Client: What surface does this minibinder cover?

Consultant: Mainly an exposed strand and its surroundings on a prohead serine protease domain-containing protein from Gemmata. All the structures and effects we discuss are computed predictions about the interface, not measurements.

Client: Here is the target: MGELFGLVCPFYRAGDAGTEYELADGRFERFAPSAFERTLSRRRDVRCDLLHNGEIRLGYTSDGTVRLWTDAAGLWCSVRLTGAGGAYVRELVAGRTLRGASVSFYPRASRSFTVGGKRVLEHLDVDLVAFSPVASPAYLATTVTVRGAPLEVLEGEML

And the starting binder: LKVKKLDKITKEEYEESLELLLKYAGLSLDDDDIYAELFKEVVNGVTFIVAAYIDKNGIDQEFSFGLKDEYPN

Modelled complex:
Amino acid sequence: MGELFGLVCPFYRAGDAGTEYELADGRFERFAPSAFERTLSRRRDVRCDLLHNGEIRLGYTSDGTVRLWTDAAGLWCSVRLTGAGGAYVRELVAGRTLRGASVSFYPRASRSFTVGGKRVLEHLDVDLVAFSPVASPAYLATTVTVRGAPLEVLEGEML
Amino acid sequence: LKVKKLDKITKEEYEESLELLLKYAGLSLDDDDIYAELFKEVVNGVTFIVAAYIDKNGIDQEFSFGLKDEYPN
């Protein structure tokens, strides 16, 4: 049994470049603390998958394999990892091949503005569709880890 | 709050966009000096309703609303 756990989307925090992302048009994308409130309160079904392999579905909020919540840092996940796909992702995260996360969403309300000469795109409300552990996250503040009981080690490394 | 529609916007689109604008911009219908323009933008095949205005501090504000009937499943 294993669990994928992490910060899958940070809320913007001043002074933390990992909580924003420069788009091709030069605007800095970021997420407001309100961004996921409607998704969570309306219990939208959100999936966890492995983006570079669209056939690997790790779970859904609707069946309880995925749990999502927010705090001041952003959107957090817990994913119960089962089956061959779960084992594959567990290996990649434990080996640090997958180091962060990304979200797939439809913007519902966003704001564009300029502060200090910096153009900003801020998502105020999104319809969250999915999230994935990834090797090269756009938001460097994202994190992923694998938790739970380790596999039994035949060499007796259980100190 | 005075709203000018620059594109063809249905009653339903207008009402939803106005609701979102009031919610997220902190505006009130009683804000006599705020003149917002509503128009459409298409980004990657998805239509957004954009509200643009100059706020009480003279700052350009632009809000974009993606109405759910315009998203793929």

How do they meet?

Consultant: The binder's fourth strand pairs with that target strand, its Glu62, Ser64 and Gly66 making backbone hydrogen bonds to target Ser112, Ser110 and Arg108. Its first helix, third strand and final loop add side-chain contacts.

Client: Binder Phe48, in the third strand, rests on target Pro107, and loop residue Leu67 grazes target Arg108. Does Phe48Leu/Leu67Ile lose or gain affinity?

Consultant: Neither, by prediction, so the starting design stays. Neither new residue keeps steady contact, the pose shifts, and the final loop loses contacts with target Tyr106 and Pro107. Why that costs so little is unclear.

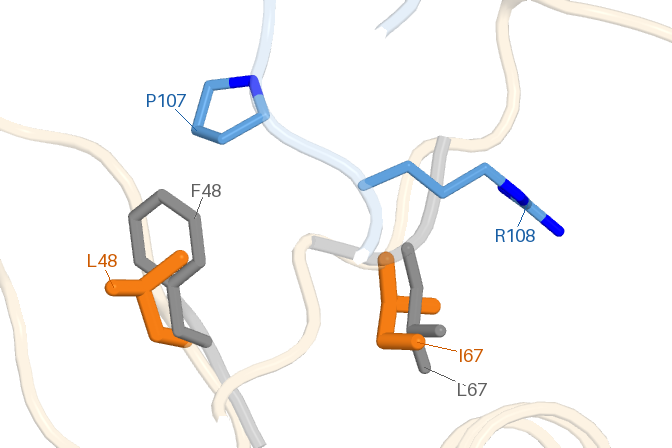
Phe48Leu/Leu67Ile near target Pro107 and Arg108, with old side chains gray, new ones orange and target residues blue. Each close-up shows one of several predicted models, with close polar atoms joined by dashes; the discussion ignores those that don't recur across predictions.

Client: Binder Tyr24, in the first helix, lies against target Ala109 and Leu124 and hydrogen-bonds to Asp125. Does Tyr24Gln/Leu67Met leave binding intact?

Consultant: No, it impairs predicted binding. No reliable pose emerges, so I can't describe new contacts. Losing the ring may matter, but the mutations aren't separated.

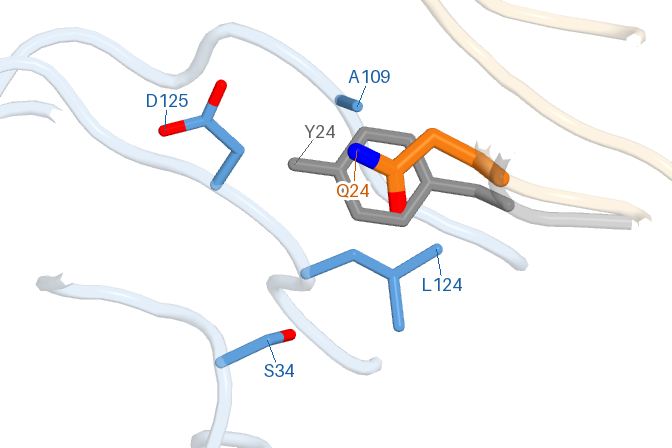
Tyr24Gln beside target Ala109, Leu124 and Asp125.

Client: Binder Asn57 sits in a loop without steady target contact. Should I expect Asn57Asp to change binding?

Consultant: Expect it to stay intact. Aspartate doesn't engage the target either, so the added charge probably has little to act on.

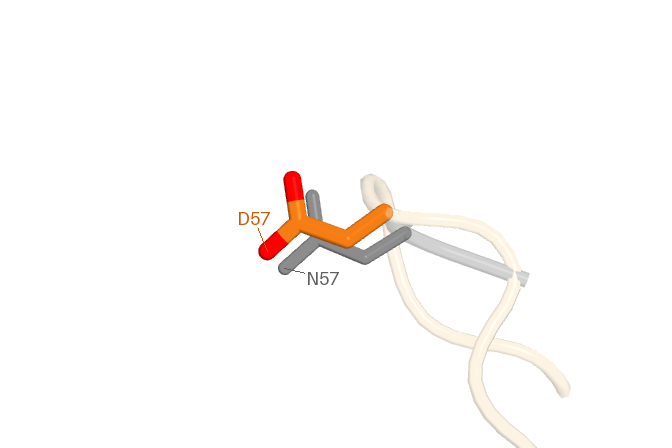
Asn57Asp, with no target residue close enough to draw.

Client: Gln61, on the binder's pairing strand, brushes target Arg111, Ser112 and Phe113. Does Gln61Ile lose or gain affinity?

Consultant: It gains predicted affinity and becomes the best design so far. Isoleucine packs against target Phe113, and its branched, nonpolar side chain suits a strand, which may explain the gain. Meanwhile, target Arg108 loses a salt bridge to binder Glu16 and gains a hydrogen bond to the backbone of binder Lys68.

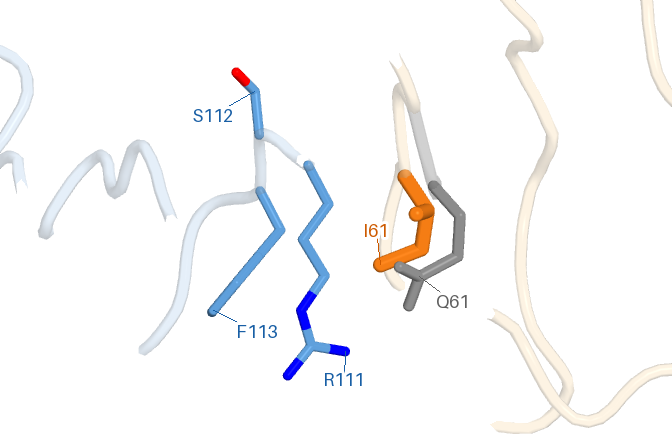
Gln61Ile beside target Arg111, Ser112 and Phe113.

Client: Further along, binder Phe63 leans on target Arg111 and Leu124. Does Phe63Tyr leave binding intact?

Consultant: Yes, and it improves modelled binding, so it is kept. The ring retains its packing and adds a hydrogen bond to target Arg111, presumably through the hydroxyl. That seems to suit this partly polar patch, although binder Ile61 stops packing against target Phe113.

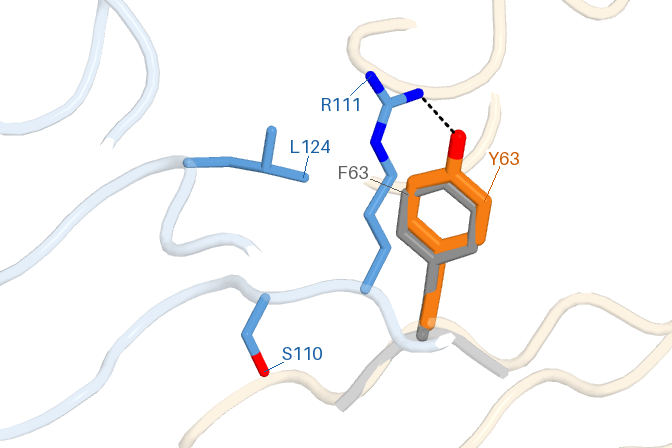
Phe63Tyr with target Ser110, Arg111 and Leu124.

Client: Binder Tyr24 still covers target Ala109 and Leu124. Should I expect Tyr24Leu to change binding?

Consultant: Yes, for the worse in the prediction. Leucine keeps target Leu124 but loses Ala109, suggesting that the larger ring is needed to span both.

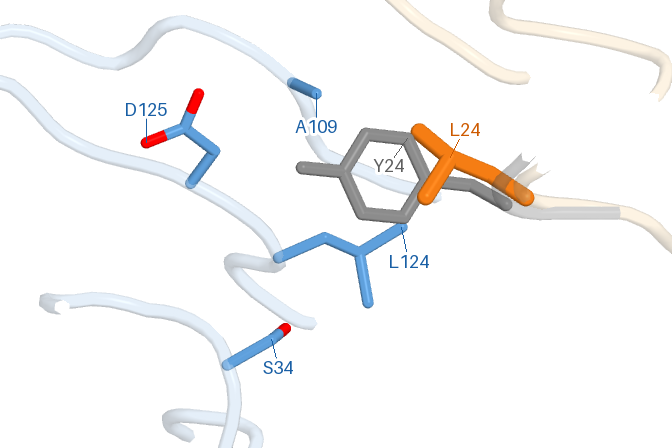
Tyr24Leu near target Ala109, Leu124 and Asp125.

Client: Binder Phe48 contacts target Pro107, and binder Glu62 pairs with target Ser112. Does the Phe48Leu/Glu62Asp mutant lose or gain affinity?

Consultant: It loses predicted affinity. The backbone pairing survives, but the proline contact goes, as do links from binder Lys68 and Asp69 to target Arg108. Aspartate's poorer fit to strands could contribute, though neither mutation is isolated.

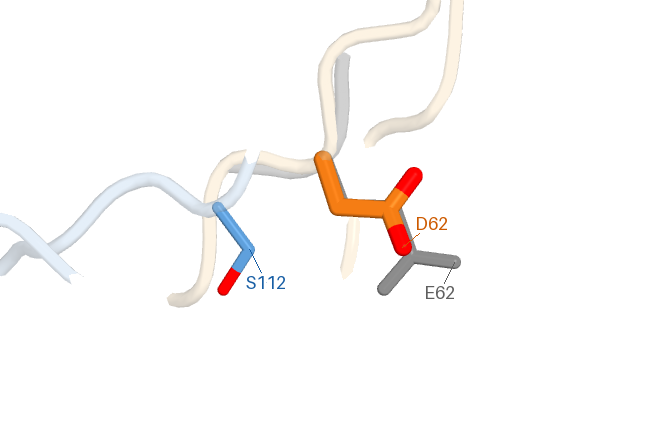
Glu62Asp opposite target Ser112.

Client: Binder Gly66 meets target Arg108 backbone to backbone. Does Gly66Phe leave binding intact?

Consultant: Yes, predicted binding is essentially untouched, and glycine stays. Phenylalanine packs against target Pro107 and Arg108 and adds backbone hydrogen bonding. However, binder Phe48 leaves that proline and binder Asp69 loses its salt bridge to that arginine, so gains and losses may cancel.

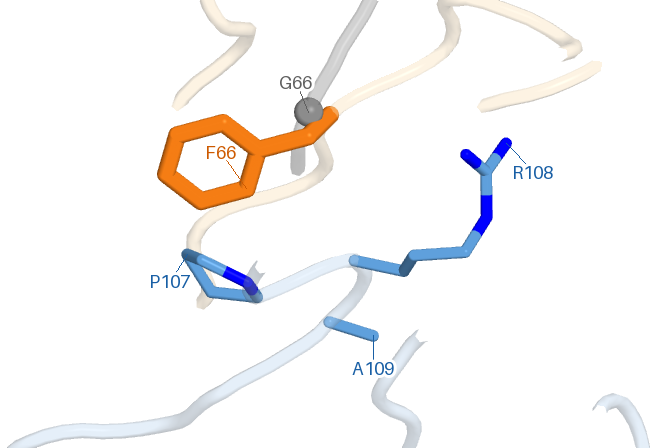
Gly66Phe with target Pro107, Arg108 and Ala109.

Client: Should I expect Glu62Arg, reversing the charge opposite target Ser112, to change binding?

Consultant: Expect no real change. Arginine makes the same backbone hydrogen bond, so side-chain charge seems unimportant here. Glutamate remains.

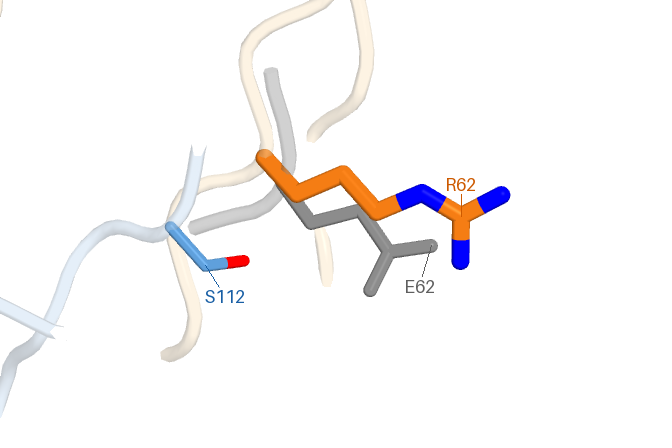
Glu62Arg opposite target Ser112.

Client: Binder loop residue Asp69 forms salt bridges with target Arg42 and Arg108, near the like-charged Asp127. Binder Tyr24 spans target Ala109 and Leu124. Does Tyr24Lys/Asp69Asn lose or gain affinity?

Consultant: It loses a great deal of predicted affinity. Lysine only skims target Leu124 and Asp125, and asparagine has no stable contact. Removing nonpolar packing and charge pairing together probably explains it, in unknown proportions.

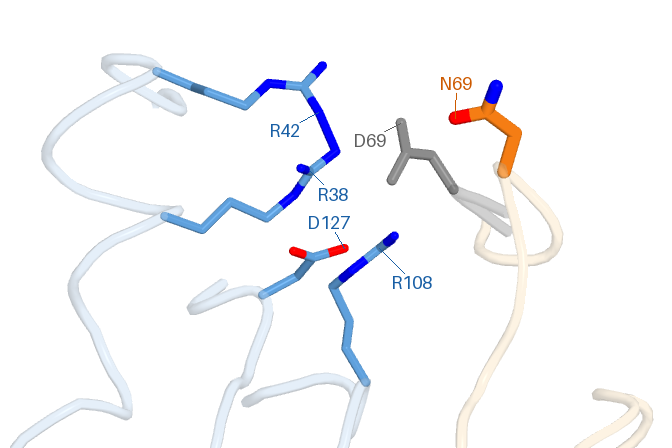
Asp69Asn among target Arg38, Arg42, Arg108 and Asp127.

Client: Does Asp69Tyr, replacing only that salt-bridging aspartate, leave binding intact?

Consultant: No, computed binding suffers. Tyrosine lies against target Tyr106, Pro107 and Arg108 and hydrogen-bonds to the proline's backbone, but the salt bridges and binder Lys68's backbone bond disappear. Perhaps this loop suits a small acidic residue better than a ring.

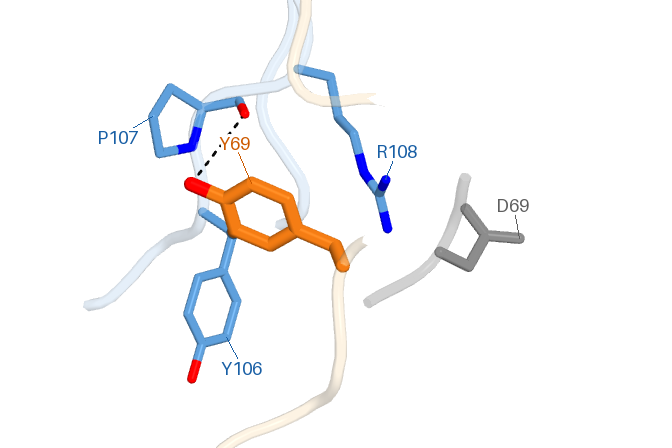
Asp69Tyr near target Tyr106, Pro107 and Arg108, with the old binder laid onto the new pose.

Client: Binder Ala51, in the third strand, has no steady target contact, while Asp60, in the fourth, grazes target Ser112 and Phe113. Should I expect Ala51Phe/Asp60Glu to change binding?

Consultant: Yes, the predicted change is for the better, and both are carried forward. Phe51 makes no lasting target contact, and Glu60 merely adds a light touch on target Thr114. Binder Asp69 is no longer close to target Asp127, possibly easing repulsion, but the contacts offer no clear explanation.

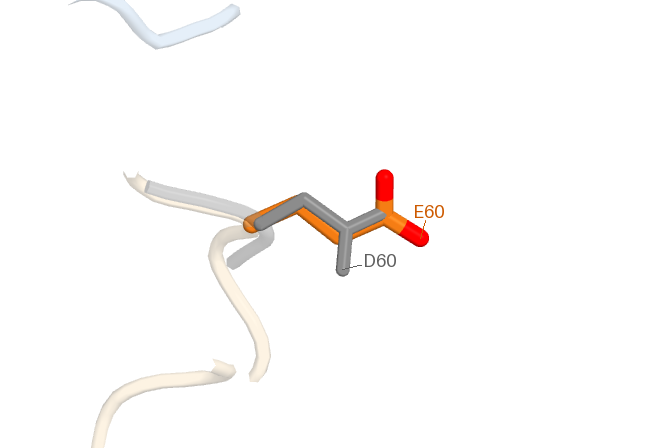
Asp60Glu, with no target residue near enough to show.

Client: The binder's terminal Asn73 has no settled partner on the target. Does Asn73Trp lose or gain affinity?

Consultant: Neither, as modelled, so it isn't kept. Tryptophan packs against target Arg44, Tyr106 and Asp127 and hydrogen-bonds to that aspartate. The cost of pinning down a chain end may offset those contacts.

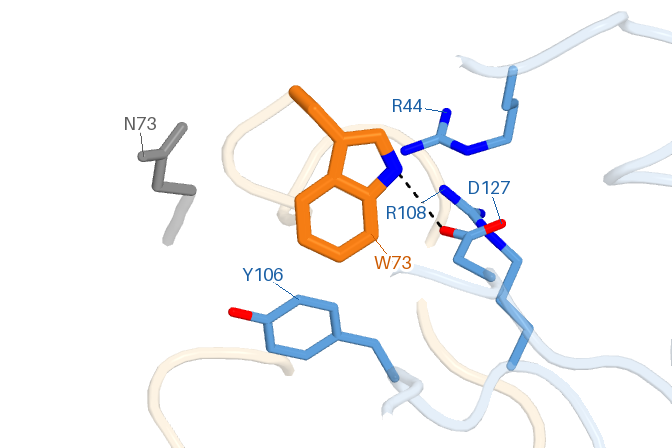
Asn73Trp near target Arg44, Tyr106 and Asp127, with the old binder overlaid on the new pose.

Client: In the best design so far, binder Asp69 only brushes target Arg108. Does Asp69Tyr leave binding intact here?

Consultant: No, it impairs predicted binding again, despite packing against target Tyr106 and Arg108. Lost salt bridges therefore can't be the whole story, and the loop may accommodate the ring poorly.

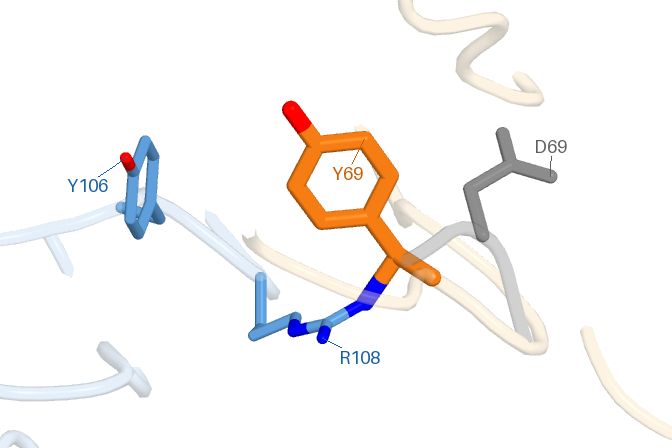
Asp69Tyr beside target Tyr106 and Arg108.

Client: Binder Gly66 still hydrogen-bonds to target Arg108 through its backbone. Should I expect Gly66Phe to change binding in this background?

Consultant: Expect a change for the better, and this mutant becomes the best design so far. The backbone bonds persist, the ring settles against target Arg108, and binder Tyr71 gains packing against target Pro107. Binder Asp69 now has no salt bridge to lose, which may be why the same mutation pays off here.

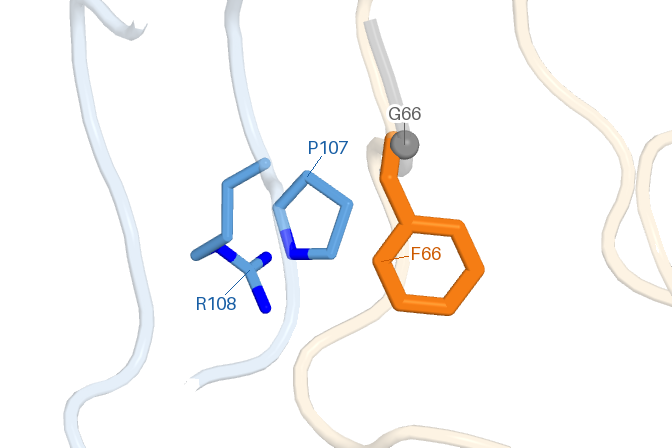
Gly66Phe beside target Pro107 and Arg108.

Client: Binder Glu60 lightly touches target Ser112, Phe113 and Thr114. Does the reversion Glu60Asp lose or gain affinity?

Consultant: Neither is predicted, and glutamate stays. Aspartate makes the same faint contacts. That hints that Ala51Phe drives the earlier paired gain, perhaps through packing within the binder.

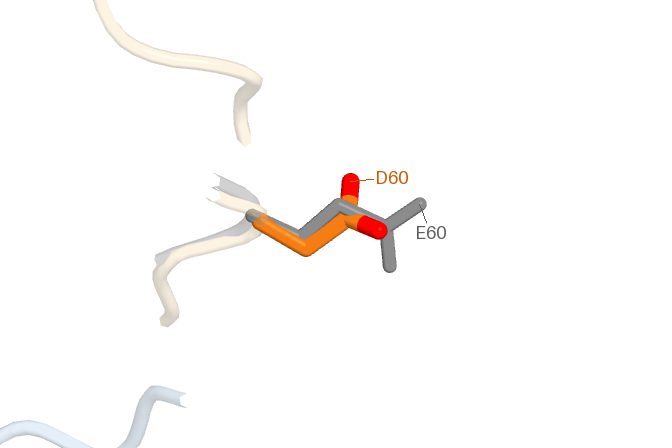
Glu60Asp, with no target residue within drawing range.

Client: The backbone of binder loop residue Lys68 hydrogen-bonds to target Arg108. Does Lys68Arg leave binding intact?

Consultant: Yes, essentially untouched in the model, so lysine remains. Arginine preserves both the charge and the backbone bond, which probably explains the tie.

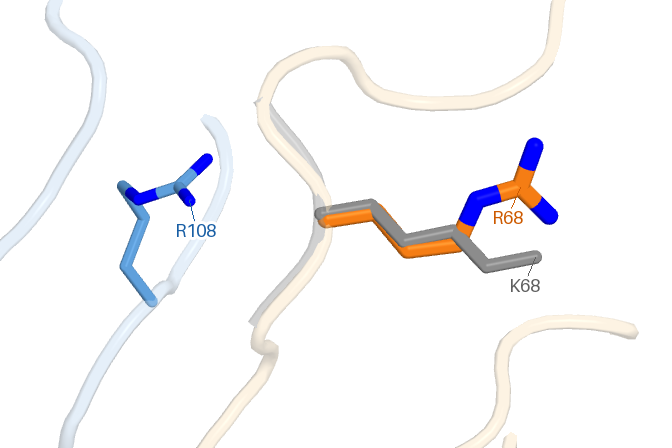
Lys68Arg next to target Arg108.

Client: Binder Tyr63 hydrogen-bonds to target Arg111 and packs against it and Leu124, while binder Phe65 covers target Ala109. Should I expect Tyr63Trp/Phe65Leu to change binding?

Consultant: Yes, predicted binding is far worse. Both positions keep their packing partners, and tryptophan adds target Ser110, but the Arg111 hydrogen bond vanishes. Binder Phe66 loses some hydrogen bonding to target Arg108 and replaces binder Tyr71 against target Pro107, while binder Tyr24 engages target Asp125. The altered shapes may fit poorly, though I can't blame either mutation alone.

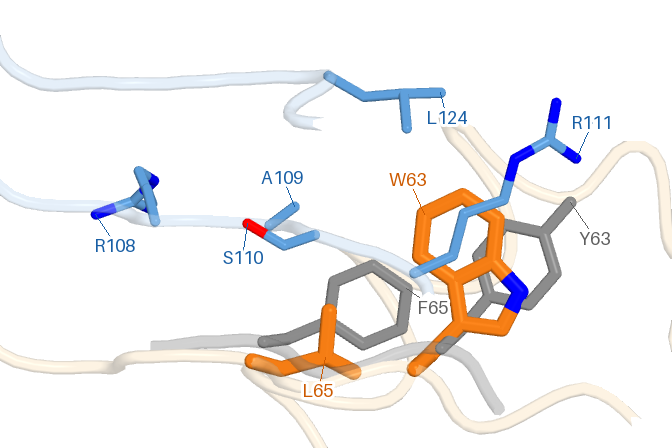
Tyr63Trp/Phe65Leu with target Ala109, Ser110, Arg111 and Leu124.

Client: Does Glu60Ser, removing the acid that skims target Ser112, Phe113 and Thr114, lose or gain affinity?

Consultant: Computed affinity is about the same, and serine isn't adopted. It skims the same residues, so neither length nor charge seems to matter much here.

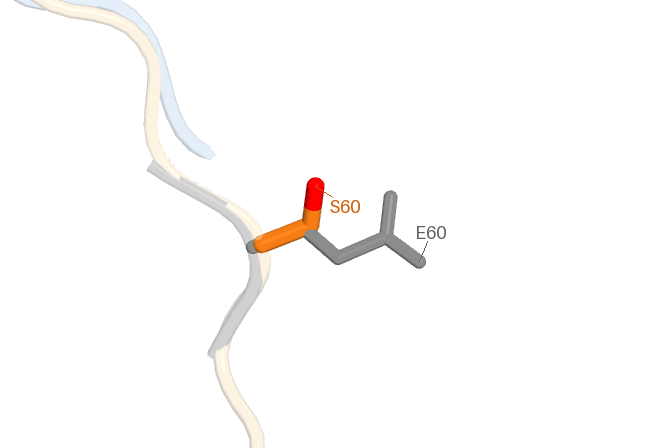
Glu60Ser, with no target residue close enough to appear.

Client: Which design is best overall?

Consultant: The one carrying Ala51Phe/Asp60Glu/Gln61Ile/Phe63Tyr/Gly66Phe: LKVKKLDKITKEEYEESLELLLKYAGLSLDDDDIYAELFKEVVNGVTFIVFAYIDKNGIEIEYSFFLKDEYPN

It is predicted to bind far better than the starting design, with a confidently modelled interface.

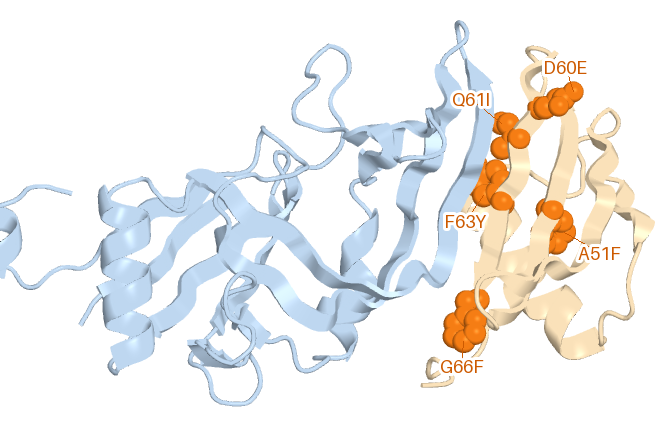
The final complex, with the target pale blue, the binder pale orange and side chains that differ from the start as orange spheres.

Client: So what does this target want from a binder?

Consultant: The predictions favor a strand whose backbone, at binder positions 62, 64 and 66, pairs with target Ser112, Ser110 and Arg108. Along it, they favor isoleucine at 61, tyrosine at 63 for packing and hydrogen bonding with target Arg111, and, depending on background, phenylalanine at 66 against target Arg108. Binder Ile59 and Phe65 supply nonpolar cover for target Val115 and Ala109.

Around that strand, they favor binder Tyr24 across target Ala109 and Leu124, with binder Tyr71 over target Tyr106 and Pro107. Binder Phe51 may help indirectly, while positions 57, 60 and 68 tolerate the substitutions tried.

They argue against giving up the ring at binder position 24, placing tyrosine at 69, and the pairs Phe48Leu/Glu62Asp and Tyr63Trp/Phe65Leu. Extra contacts alone, as at binder positions 69 and 73, don't ensure better predicted binding.